# Antibody Fv variants against a Streptomyces DUF5133 protein

The binder covers a mostly helical surface of a DUF5133 domain-containing protein from Streptomyces, where arginines stand among small and hydrophobic side chains. Every structure and outcome here is computed, and none comes from measurement.

Target sequence: MLMPDTSVITRLIARYRAQEHYVLAAPHDDSARRRFEDTAYTLCVLMCERTARDALLAAETYVGRRIRSAAPAVGEGAASGGR

Starting antibody Fv: VH: EVQLVESGGGLVQPGGSLRLSCAASGFTFSDNFMNWVRQAPGKGLEWVGEIFNKDFSSTTHYAESVKGRFTISRDDSKNSLYLQMNSLKTEDTAVYYCARSGPEFDDDGFDHDPLGPWGQGTTVTVSS VL: DIVMTQTPLSLSVTPGQPASISCKSSQSLLYGDGNTYLNWVLQKPGQSPQRLIPEASNRASGVPDRFSGSGSGTDFTLKISRVEAEDVGVYYCMQSLPHYTFGQGTKLEIK

The two are predicted to dock like this:
Amino acid sequence: MLMPDTSVITRLIARYRAQEHYVLAAPHDDSARRRFEDTAYTLCVLMCERTARDALLAAETYVGRRIRSAAPAVGEGAASGGR
Amino acid sequence: EVQLVESGGGLVQPGGSLRLSCAASGFTFSDNFMNWVRQAPGKGLEWVGEIFNKDFSSTTHYAESVKGRFTISRDDSKNSLYLQMNSLKTEDTAVYYCARSGPEFDDDGFDHDPLGPWGQGTTVTVSS
Amino acid sequence: DIVMTQTPLSLSVTPGQPASISCKSSQSLLYGDGNTYLNWVLQKPGQSPQRLIPEASNRASGVPDRFSGSGSGTDFTLKISRVEAEDVGVYYCMQSLPHYTFGQGTKLEIK
């Protein structure tokens, strides 16, 4: 099983959302739409989903789970570097 | 016109602490990822760490050389980025830059997240 | 960590002549999304760093077309077809997968 790096997935999610916003505001920009479709396809492949919407949701869930399991101990009452 | 202004640099003894600030303007700070990068005198650039935005719970990542000693934080209500440096060593002597990374719109639609723009830097000197 | 290695570390060029800087990464920077996470950054004397060529070959806005980037995988090249006086500075390659790592830098001087 391929385990994507969480930081890479996070940047893909952020890129997808920015590209989606731009494409909706500039519907005739074919190169921007193509780049958005490439990002969506990459998420589909990485998350093993058939649609961009499901892939995005799976990616967000994956990142959210990793963030919770890696939560920094510094902010939770451990004044020392309890990592 | 994006502006990043670092402050809080100065002279500190080894083992001491210092807190750097970066004031941001000209972009939606809360939507962006932010970074600290340093440059020792006469040396190259070294990435220090990154903090994500609130959509990703402001998670942080650090270079091994500073992990456990440095803490990055942000205050989106003040458009400010911070670097808390503890247990400072002489090798931490550098100019410290803040830099934006992360998605933003531009005239051509944003596709890449390289570091930039950068602030002017603030100098930290760790010396006995 | 991904290690970035630049050669040469210093370069002295007669104006109008070409220049070439090599960058090698310890791991492939071509990711499954088809993007190459190699960037070139320029620091002119007395200035903060600035973006030069994101994504291996895509010149940033305002960068003259005499600058070109090439390569994929682990081997990358920055070329300046005709060096001008304003091109002096230190050139860094930088990987952006998933964080940021710089090469040692290449100082370009005019001869």
């Amino acid at each position: 099983m391929l385990m994507p790096d969480t930081s890479v997935i996070t940047r893909l999610i952020a890129r997808y959302r920015a590209q989606e916003h731009y494409v909706l505001a500039a519907p005739h920009d074919d190169s921007a739409r193509r780049r958005f479709e490439d990002t969506a396809y990459t998420l589909c492949v990485l998350m093993c989903e058939r649609t961009a919407r499901d892939a995005l949701l799976a990616a967000e869930t994956y990142v959210g789970r990793r963030i919770r399991s890696a939560a920094p101990a510094v902010g939770e009452g451990a004044a020392s570097g309890g990592r | 016109e994006v502006q990043l202004v670092e402050s809080g640099g100065g002279l500190v003894q080894p083992g001491g602490s210092l807190r750097l600030s970066c004031a941001a303007s000209g972009f939606t700070f809360s939507d962006n990822f932010m970074n600290w990068v340093r440059q020792a005198p006469g040396k190259g650039l070294e990435w220090v760490g990154e903090i994500f935005n609130k959509d990703f719970s402001s998670t942080t990542h650090y270079a091994e050389s500073v992990k456990g000693r440095f803490t990055i934080s942000r205050d989106d209500s003040k458009n400010s980025l911070y670097l808390q440096m503890n247990s400072l060593k002489t090798e931490d002597t550098a100019v410290y830059y803040c830099a934006r990374s992360g998605p933003e719109f531009d005239d051509d639609g944003f596709d890449h997240d390289p570091l930039g723009p950068w602030g002017q830097g603030t100098t930290v000197t760790v010396s006995s | 960590d991904i290690v970035m290695t630049q050669t040469p570390l210093s370069l002295s060029v007669t104006p109008g002549q070409p220049a070439s800087i090599s960058c090698k990464s310890s791991q492939s920077l071509l990711y499954g999304d088809g993007n190459t996470y190699l960037n070139w950054v320029l620091q002119k004397p007395g200035q903060s760093p600035q973006r030069l060529i994101p994504e291996a070959s895509n010149r940033a806005s305002g960068v003259p077309d005499r600058f070109s980037g090439s390569g994929s995988g682990t081997d990358f090249t920055l070329k300046i077809s005709r060096v001008e006086a304003e091109d002096v500075g230190v050139y860094y390659c930088m990987q952006s997968l998933p964080h940021y790592t710089f090469g040692q830098g290449t100082k370009l001087e005019i001869k």

Binder residues carry the prefix H: for the heavy chain or L: for the light chain, and residues without a prefix belong to the target. Numbering is sequential along each chain and follows no antibody scheme.

In the starting model, H:Phe33, H:Phe52 and H:Phe56 cover the helix from Ser7 to Ala14, and H:Phe105 lies further along at Ala18 and Tyr22. Salt bridges join H:Glu50 to Arg11, L:Asp33 to Arg15 and H:Asp111 to Arg35. Each candidate is made from the best design so far, called the current lead, and compared with it.

## 1. Candidate L:Y31L

L:Tyr31, in CDR-L1, rests against Val8, and the substitution exchanges its ring for a smaller, branched side chain. According to the prediction, L:Y31L makes the binder better at holding the target, and it is carried forward.

L:Leu31 only grazes Val8, Thr42 and Leu46, so the contacts do not readily explain the gain. A compact aliphatic group may fit this largely nonpolar patch more easily than tyrosine does.

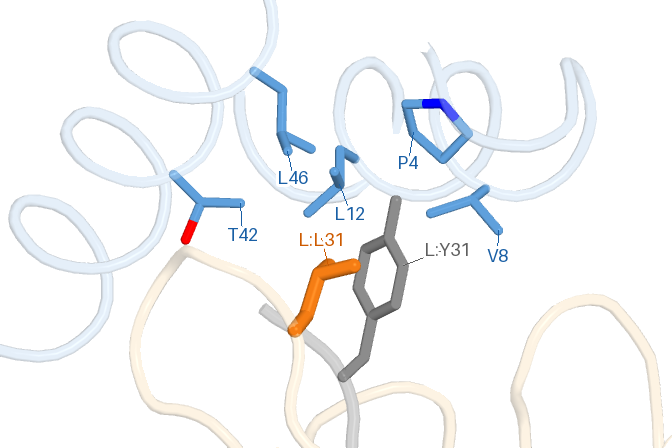
L:Y31L is shown with the old side chain in gray, the new one in orange, and target residues including Val8, Thr42 and Leu46 in blue. Dashes in these pictures mark polar contacts in a single prediction; a bond that most other predictions lack is treated as absent in the text.

## 2. Candidate L:L97G

L:Leu97, in CDR-L3, also leans on Val8, and glycine removes its side chain altogether. Carrying L:L97G, the modelled complex appears less stable than that of the current lead, so leucine stays.

The binder shifts, and the L:Gly97 backbone hydrogen-bonds to Ser7 and Arg11. H:Phe105 reaches Gln19 and L:Tyr37 reaches Val8, while the L:Pro98 backbone loses its hydrogen bond to Arg11. The new contacts probably fail to make up for the missing leucine, and glycine may also loosen the loop.

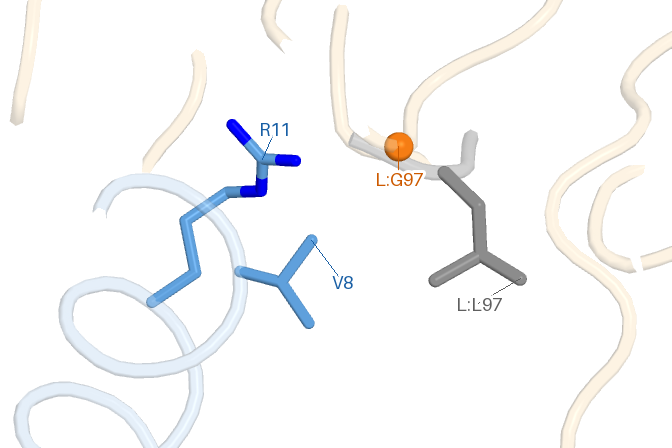
L:L97G is shown beside Val8 and Arg11.

## 3. Candidate H:F52H

H:Phe52, in CDR-H2, lies across Ser7 and Thr10, and histidine offers a smaller, more polar ring. Given H:F52H, predicted binding to the target drops, and the current lead is unchanged.

H:His52 keeps only the Thr10 contact, and the binder moves. H:Asp55 gains a backbone-to-backbone hydrogen bond with Arg66 and a salt bridge with Arg68, and H:Phe56 meets Arg65. However, H:Phe33 and H:Phe56 leave Ala14, and the salt bridge from H:Asp113 to Arg15 breaks. A broad nonpolar ring here seems to help seat the heavy chain on the helix.

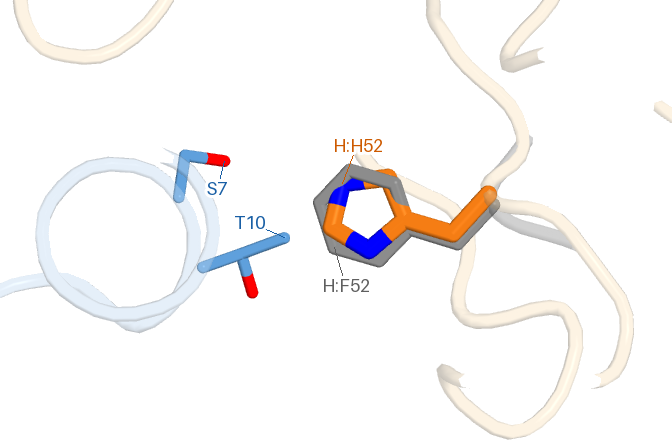
H:F52H is shown near Ser7 and Thr10, with the old binder laid onto the new pose.

## 4. Candidate H:F52W

The same phenylalanine over Ser7 and Thr10 now becomes the larger tryptophan. Set against the current lead, the H:F52W variant is about indistinguishable in computed binding, and phenylalanine is retained.

H:Trp52 covers both residues and extends to Thr6 and Ile67. The pose adjusts, and the hydrogen bond from the L:Pro98 backbone to Arg11 is lost. The site apparently accepts a larger aromatic group, though the rearrangement may offset the extra contact.

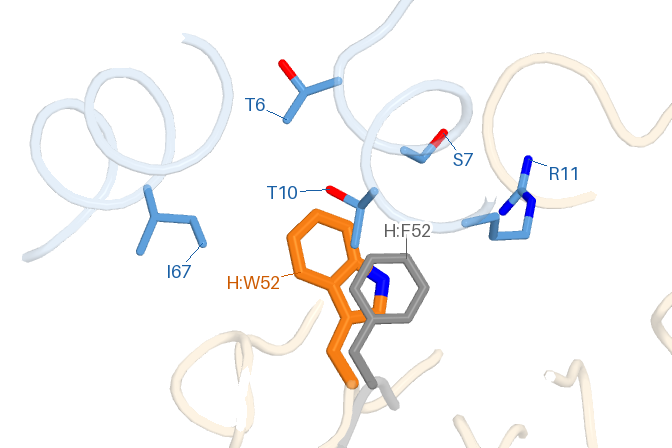
H:F52W is shown with Thr6, Ser7, Thr10, Arg11 and Ile67.

## 5. Candidate H:P103Y with L:L31D

H:Pro103, in CDR-H3, sits against Ala14 and becomes tyrosine. L:Leu31, in light contact with Val8, Thr42 and Leu46, becomes aspartate. Together the substitutions are predicted to weaken binding greatly, and neither is kept.

The binder cannot be placed reliably on the target, so there are no new contacts to interpret. Tyrosine might crowd Ala14 or reshape the loop, and aspartate might bury a charge in a nonpolar patch. The effect cannot be assigned to either one.

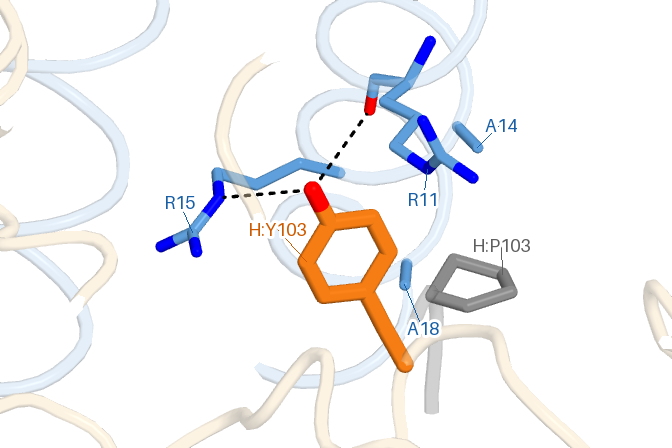
H:P103Y is shown with Arg11, Ala14, Arg15 and Ala18.

## 6. Candidate H:F110L

H:Phe110, in CDR-H3, contacts Gln19, and leucine keeps the position hydrophobic without a ring. In terms of predicted binding, H:F110L leaves the binder about on par with the current lead, and it is not adopted.

H:Leu110 merely brushes Arg35, while H:Thr59 gains contact with Ile67. The ring's contact with Gln19 probably contributes little in this design.

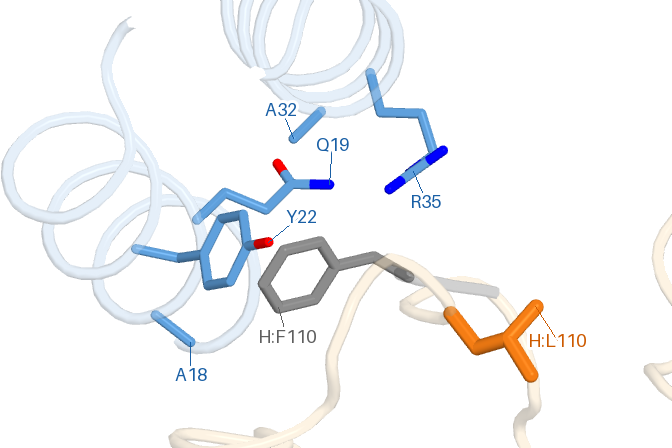
H:F110L is shown near Ala18, Gln19, Tyr22 and Arg35.

## 7. Candidate H:F52T

Short, polar threonine replaces the H:Phe52 ring that covers Ser7 and Thr10. According to the prediction, H:F52T makes the binder worse at holding the target, so phenylalanine remains.

H:Thr52 scarcely reaches Thr10, and H:Asp113 loses its salt bridge to Arg15. Taken with histidine and tryptophan, this suggests that the position needs a large, mostly nonpolar face spanning both Ser7 and Thr10.

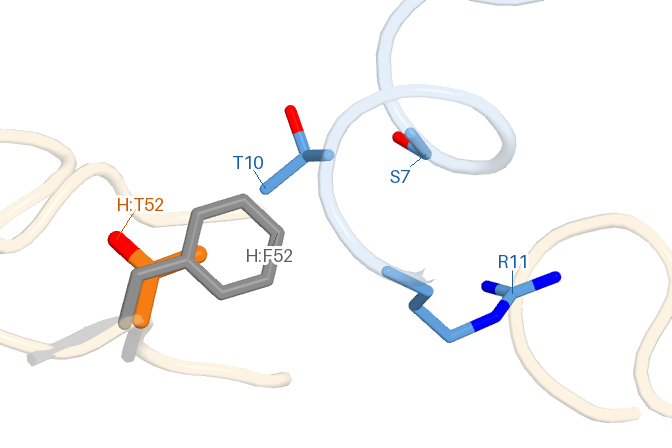
H:F52T is shown beside Ser7, Thr10 and Arg11.

## 8. Candidate L:D33H

In the current lead, L:Asp33 of CDR-L1 touches Thr42 and hydrogen-bonds to it. Carrying L:D33H, the modelled complex appears more stable, and this candidate becomes the current lead.

L:His33 hydrogen-bonds to Asp38 and lies against Tyr41. Thr42 is taken up by L:Leu31 and by a hydrogen bond from L:Asn35, and H:Thr59 meets Ile67. The gain plausibly comes from placing a ring beside Tyr41 and removing a negative charge near Asp38.

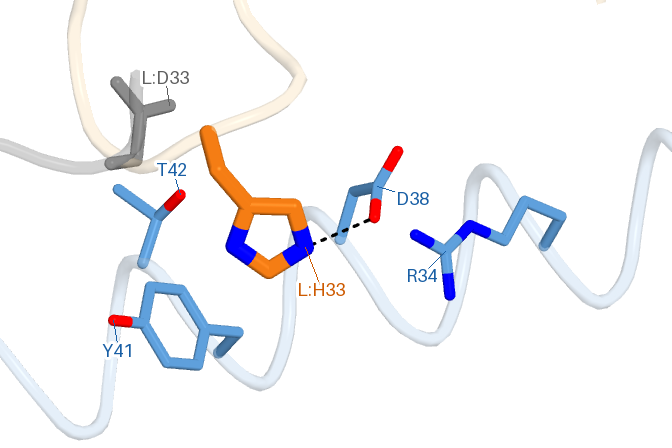
L:D33H is shown with Arg34, Asp38, Tyr41 and Thr42.

## 9. Candidate H:S101E with H:H112W

Both positions are in CDR-H3, where H:Ser101 makes no lasting target contact and H:His112 only skims Arg15 and Arg35. Given H:S101E and H:H112W, predicted binding rises, and both pass into the current lead.

H:Glu101 forms a salt bridge with Arg11, and H:Trp112 settles over Ala14 and Arg15. H:Phe33 gains Thr10, H:Phe110 gains Ala18, and H:Glu50 hydrogen-bonds to Ser7. In exchange, H:Thr59 leaves Ile67, H:Pro103 leaves Ala14, and the L:Pro98 backbone loses a hydrogen bond to Ser7. Charge pairing and broader coverage of the helix could each help, but neither substitution is tested alone.

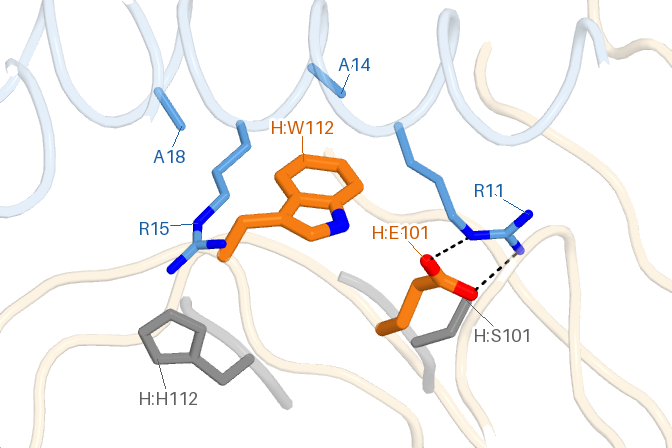
H:S101E and H:H112W are shown with Arg11, Ala14, Arg15 and Ala18, with the old binder laid onto the new pose.

## 10. Candidate H:N35Y

H:Asn35, in CDR-H1, lies just within reach of Arg11 and is replaced by tyrosine. Set against the current lead, the H:N35Y variant shows much the same computed binding and is not kept.

H:Tyr35 finds no consistent partner on the target. H:Phe52 meets Arg11, and salt bridges link H:Asp55 to Arg17 and H:Asp106 to Arg35. Meanwhile H:Glu50 parts from Ser7, H:Phe56 from Ala14 and L:Leu31 from Leu46. These scattered changes may cancel out.

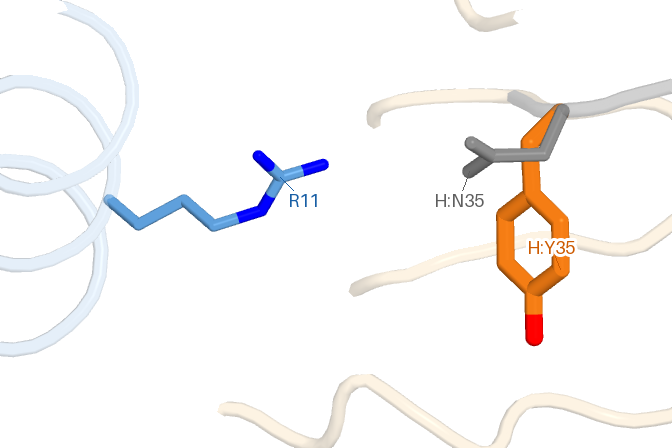
H:N35Y is shown with Arg11.

## 11. Candidate L:E55Y

L:Glu55, in CDR-L2, forms a salt bridge with Arg15, and tyrosine removes its charge. L:E55Y is predicted to leave binding essentially unchanged, so glutamate stays.

L:Tyr55 rests against Arg15, and L:Asn35 hydrogen-bonds to that arginine and to the Asp38 backbone. H:Phe56 trades Ala14 for Val63. Arginine can pair with aromatic rings as well as acids, which may explain the even exchange.

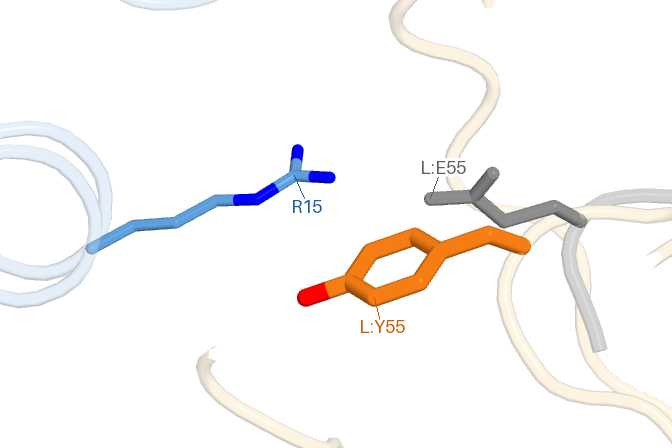
L:E55Y is shown beside Arg15.

## 12. Candidate L:P98H

L:Pro98, in CDR-L3, touches Asp5 and hydrogen-bonds through its backbone to Arg11. In terms of binding, L:P98H is expected to put the binder roughly on par with the current lead, which keeps proline.

L:His98 hydrogen-bonds to Asp5 instead. H:Phe33 loses contact with Arg11, and H:Glu50 loses its bond to Ser7. Asp5 lies in a loop, where a hydrogen bond probably competes with water and adds little.

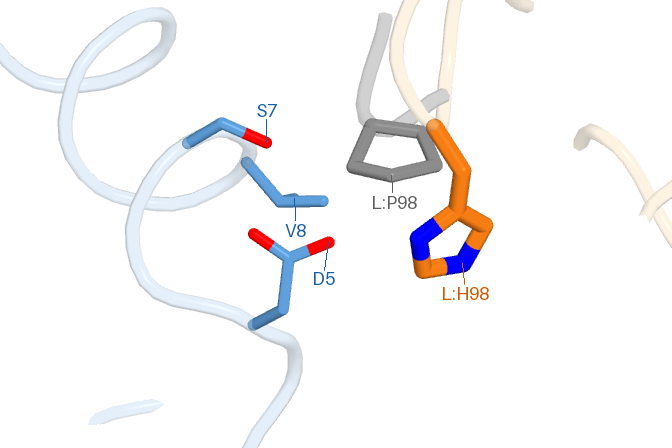
L:P98H is shown with Asp5, Ser7 and Val8.

## 13. Candidate H:F105Y with H:F110M

In CDR-H3, H:Phe105 contacts Tyr22, while H:Phe110 spans Ala18, Gln19 and Tyr22 and makes a backbone hydrogen bond to Arg35. According to the prediction, H:F105Y with H:F110M makes the binder no clearly better or worse at holding the target. Neither is carried forward.

Both new side chains still touch Tyr22, and the backbone bond survives. H:Asp55 pairs with Arg17, H:Asp106 pairs with Arg35, and H:Phe56 reaches Val63. H:Phe33 releases Arg11 and Ala14, and H:Glu50 releases Ser7. Keeping Tyr22 covered may be enough here, although opposing effects of the two substitutions cannot be excluded.

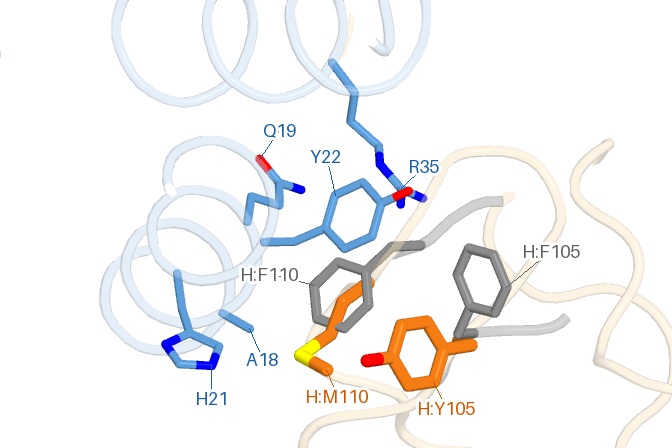
H:F105Y and H:F110M are shown near Ala18, Gln19, Tyr22 and Arg35.

## 14. Candidate L:P98A

Alanine now replaces L:Pro98, with its Asp5 contact and backbone bond to Arg11. Carrying L:P98A, the modelled complex appears about as stable as that of the current lead, which is retained.

L:Ala98 makes only glancing contact with Ser7 and Val8. As with histidine, H:Phe33 leaves Arg11 and H:Glu50 leaves Ser7. The two results suggest that proline's particular contacts are dispensable.

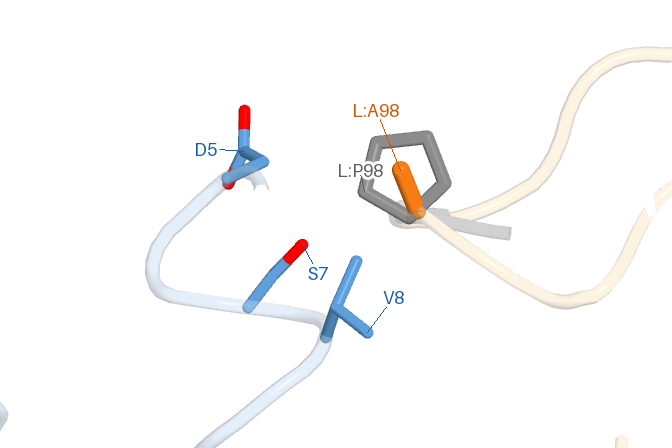
L:P98A is shown with Asp5, Ser7 and Val8.

## 15. Candidate H:N35E

This substitution puts an acid in place of H:Asn35, at the fringe of Arg11. Given H:N35E, predicted binding stays about level, and asparagine is kept.

H:Glu35 forms a salt bridge with Arg11, and H:Asp55 forms one with Arg17. H:His61 takes over the Ser7 hydrogen bond from H:Glu50, and H:Phe56 trades Ala14 for Val63. Because Arg11 already pairs with H:Glu50 and H:Glu101, repulsion among the acids and the cost of shedding water may offset another bridge.

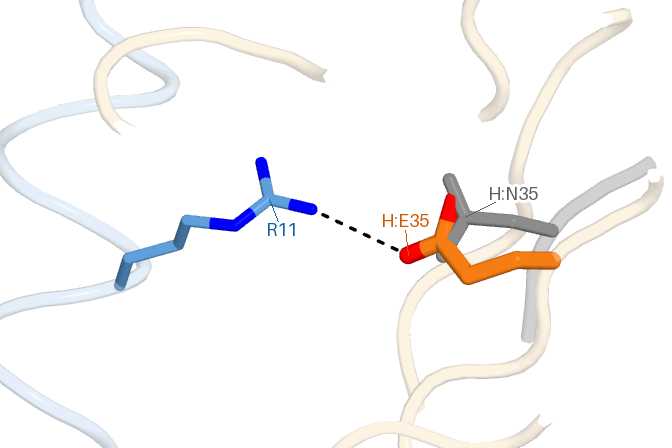
H:N35E is shown beside Arg11.

## 16. Candidate L:H33W

L:His33 hydrogen-bonds to Asp38 and lies against Tyr41, and tryptophan enlarges its ring. Set against the current lead, the L:H33W variant is practically indistinguishable in predicted binding, so histidine remains.

L:Trp33 keeps the Tyr41 contact without the Asp38 bond. That bond therefore seems optional, and what the two rings share, contact with Tyr41 and no negative charge, probably matters more.

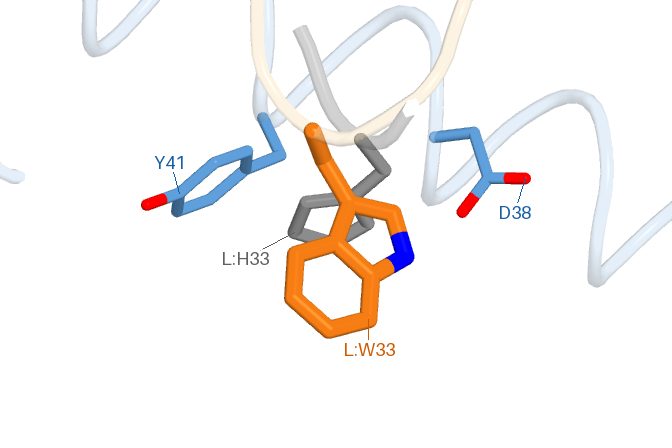
L:H33W is shown with Asp38 and Tyr41.

## The final design

The best design overall is candidate 9, which carries L:Y31L, L:D33H, H:S101E and H:H112W. It is predicted to bind far better than the starting Fv, and its interface is modelled with confidence.

Final sequence: VH: EVQLVESGGGLVQPGGSLRLSCAASGFTFSDNFMNWVRQAPGKGLEWVGEIFNKDFSSTTHYAESVKGRFTISRDDSKNSLYLQMNSLKTEDTAVYYCAREGPEFDDDGFDWDPLGPWGQGTTVTVSS VL: DIVMTQTPLSLSVTPGQPASISCKSSQSLLLGHGNTYLNWVLQKPGQSPQRLIPEASNRASGVPDRFSGSGSGTDFTLKISRVEAEDVGVYYCMQSLPHYTFGQGTKLEIK

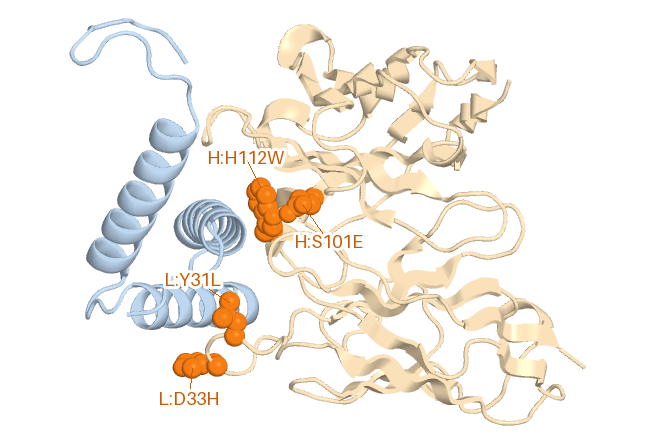
The whole final complex is shown with the target in pale blue, the binder in pale orange, and the side chains that differ from the start as orange spheres.

## What this target wants from a binder

The predictions favor broad nonpolar side chains along the helix from Ser7 to Tyr22. H:Phe33, H:Phe52, H:Phe56 and H:Trp112 cover its first part, L:Leu97 covers Val8, and H:Phe105 and H:Phe110 meet Tyr22. Position H:52 does best with phenylalanine or tryptophan, whereas H:105 and H:110 also accept tyrosine and methionine as a pair.

The favored design gives the central arginines acidic partners: H:Glu50 and H:Glu101 for Arg11, L:Glu55 and H:Asp111 for Arg15, and H:Asp111 again for Arg35. Tyrosine serves about equally well at L:55. H:Glu101 and H:Trp112 are supported only jointly, and the roles of H:Phe33, H:Glu50, H:Phe56 and H:Asp111 rest on modelled contacts alone.

Along the stretch from Asp38 to Leu46, the predictions prefer leucine to tyrosine at L:31 and a ring to an acid at L:33. They argue against small or polar residues at H:52, glycine at L:97, and especially the combination of H:P103Y with L:L31D. The substitutions tried at H:35 and L:98 bring no predicted gain, even when they add a salt bridge or hydrogen bond.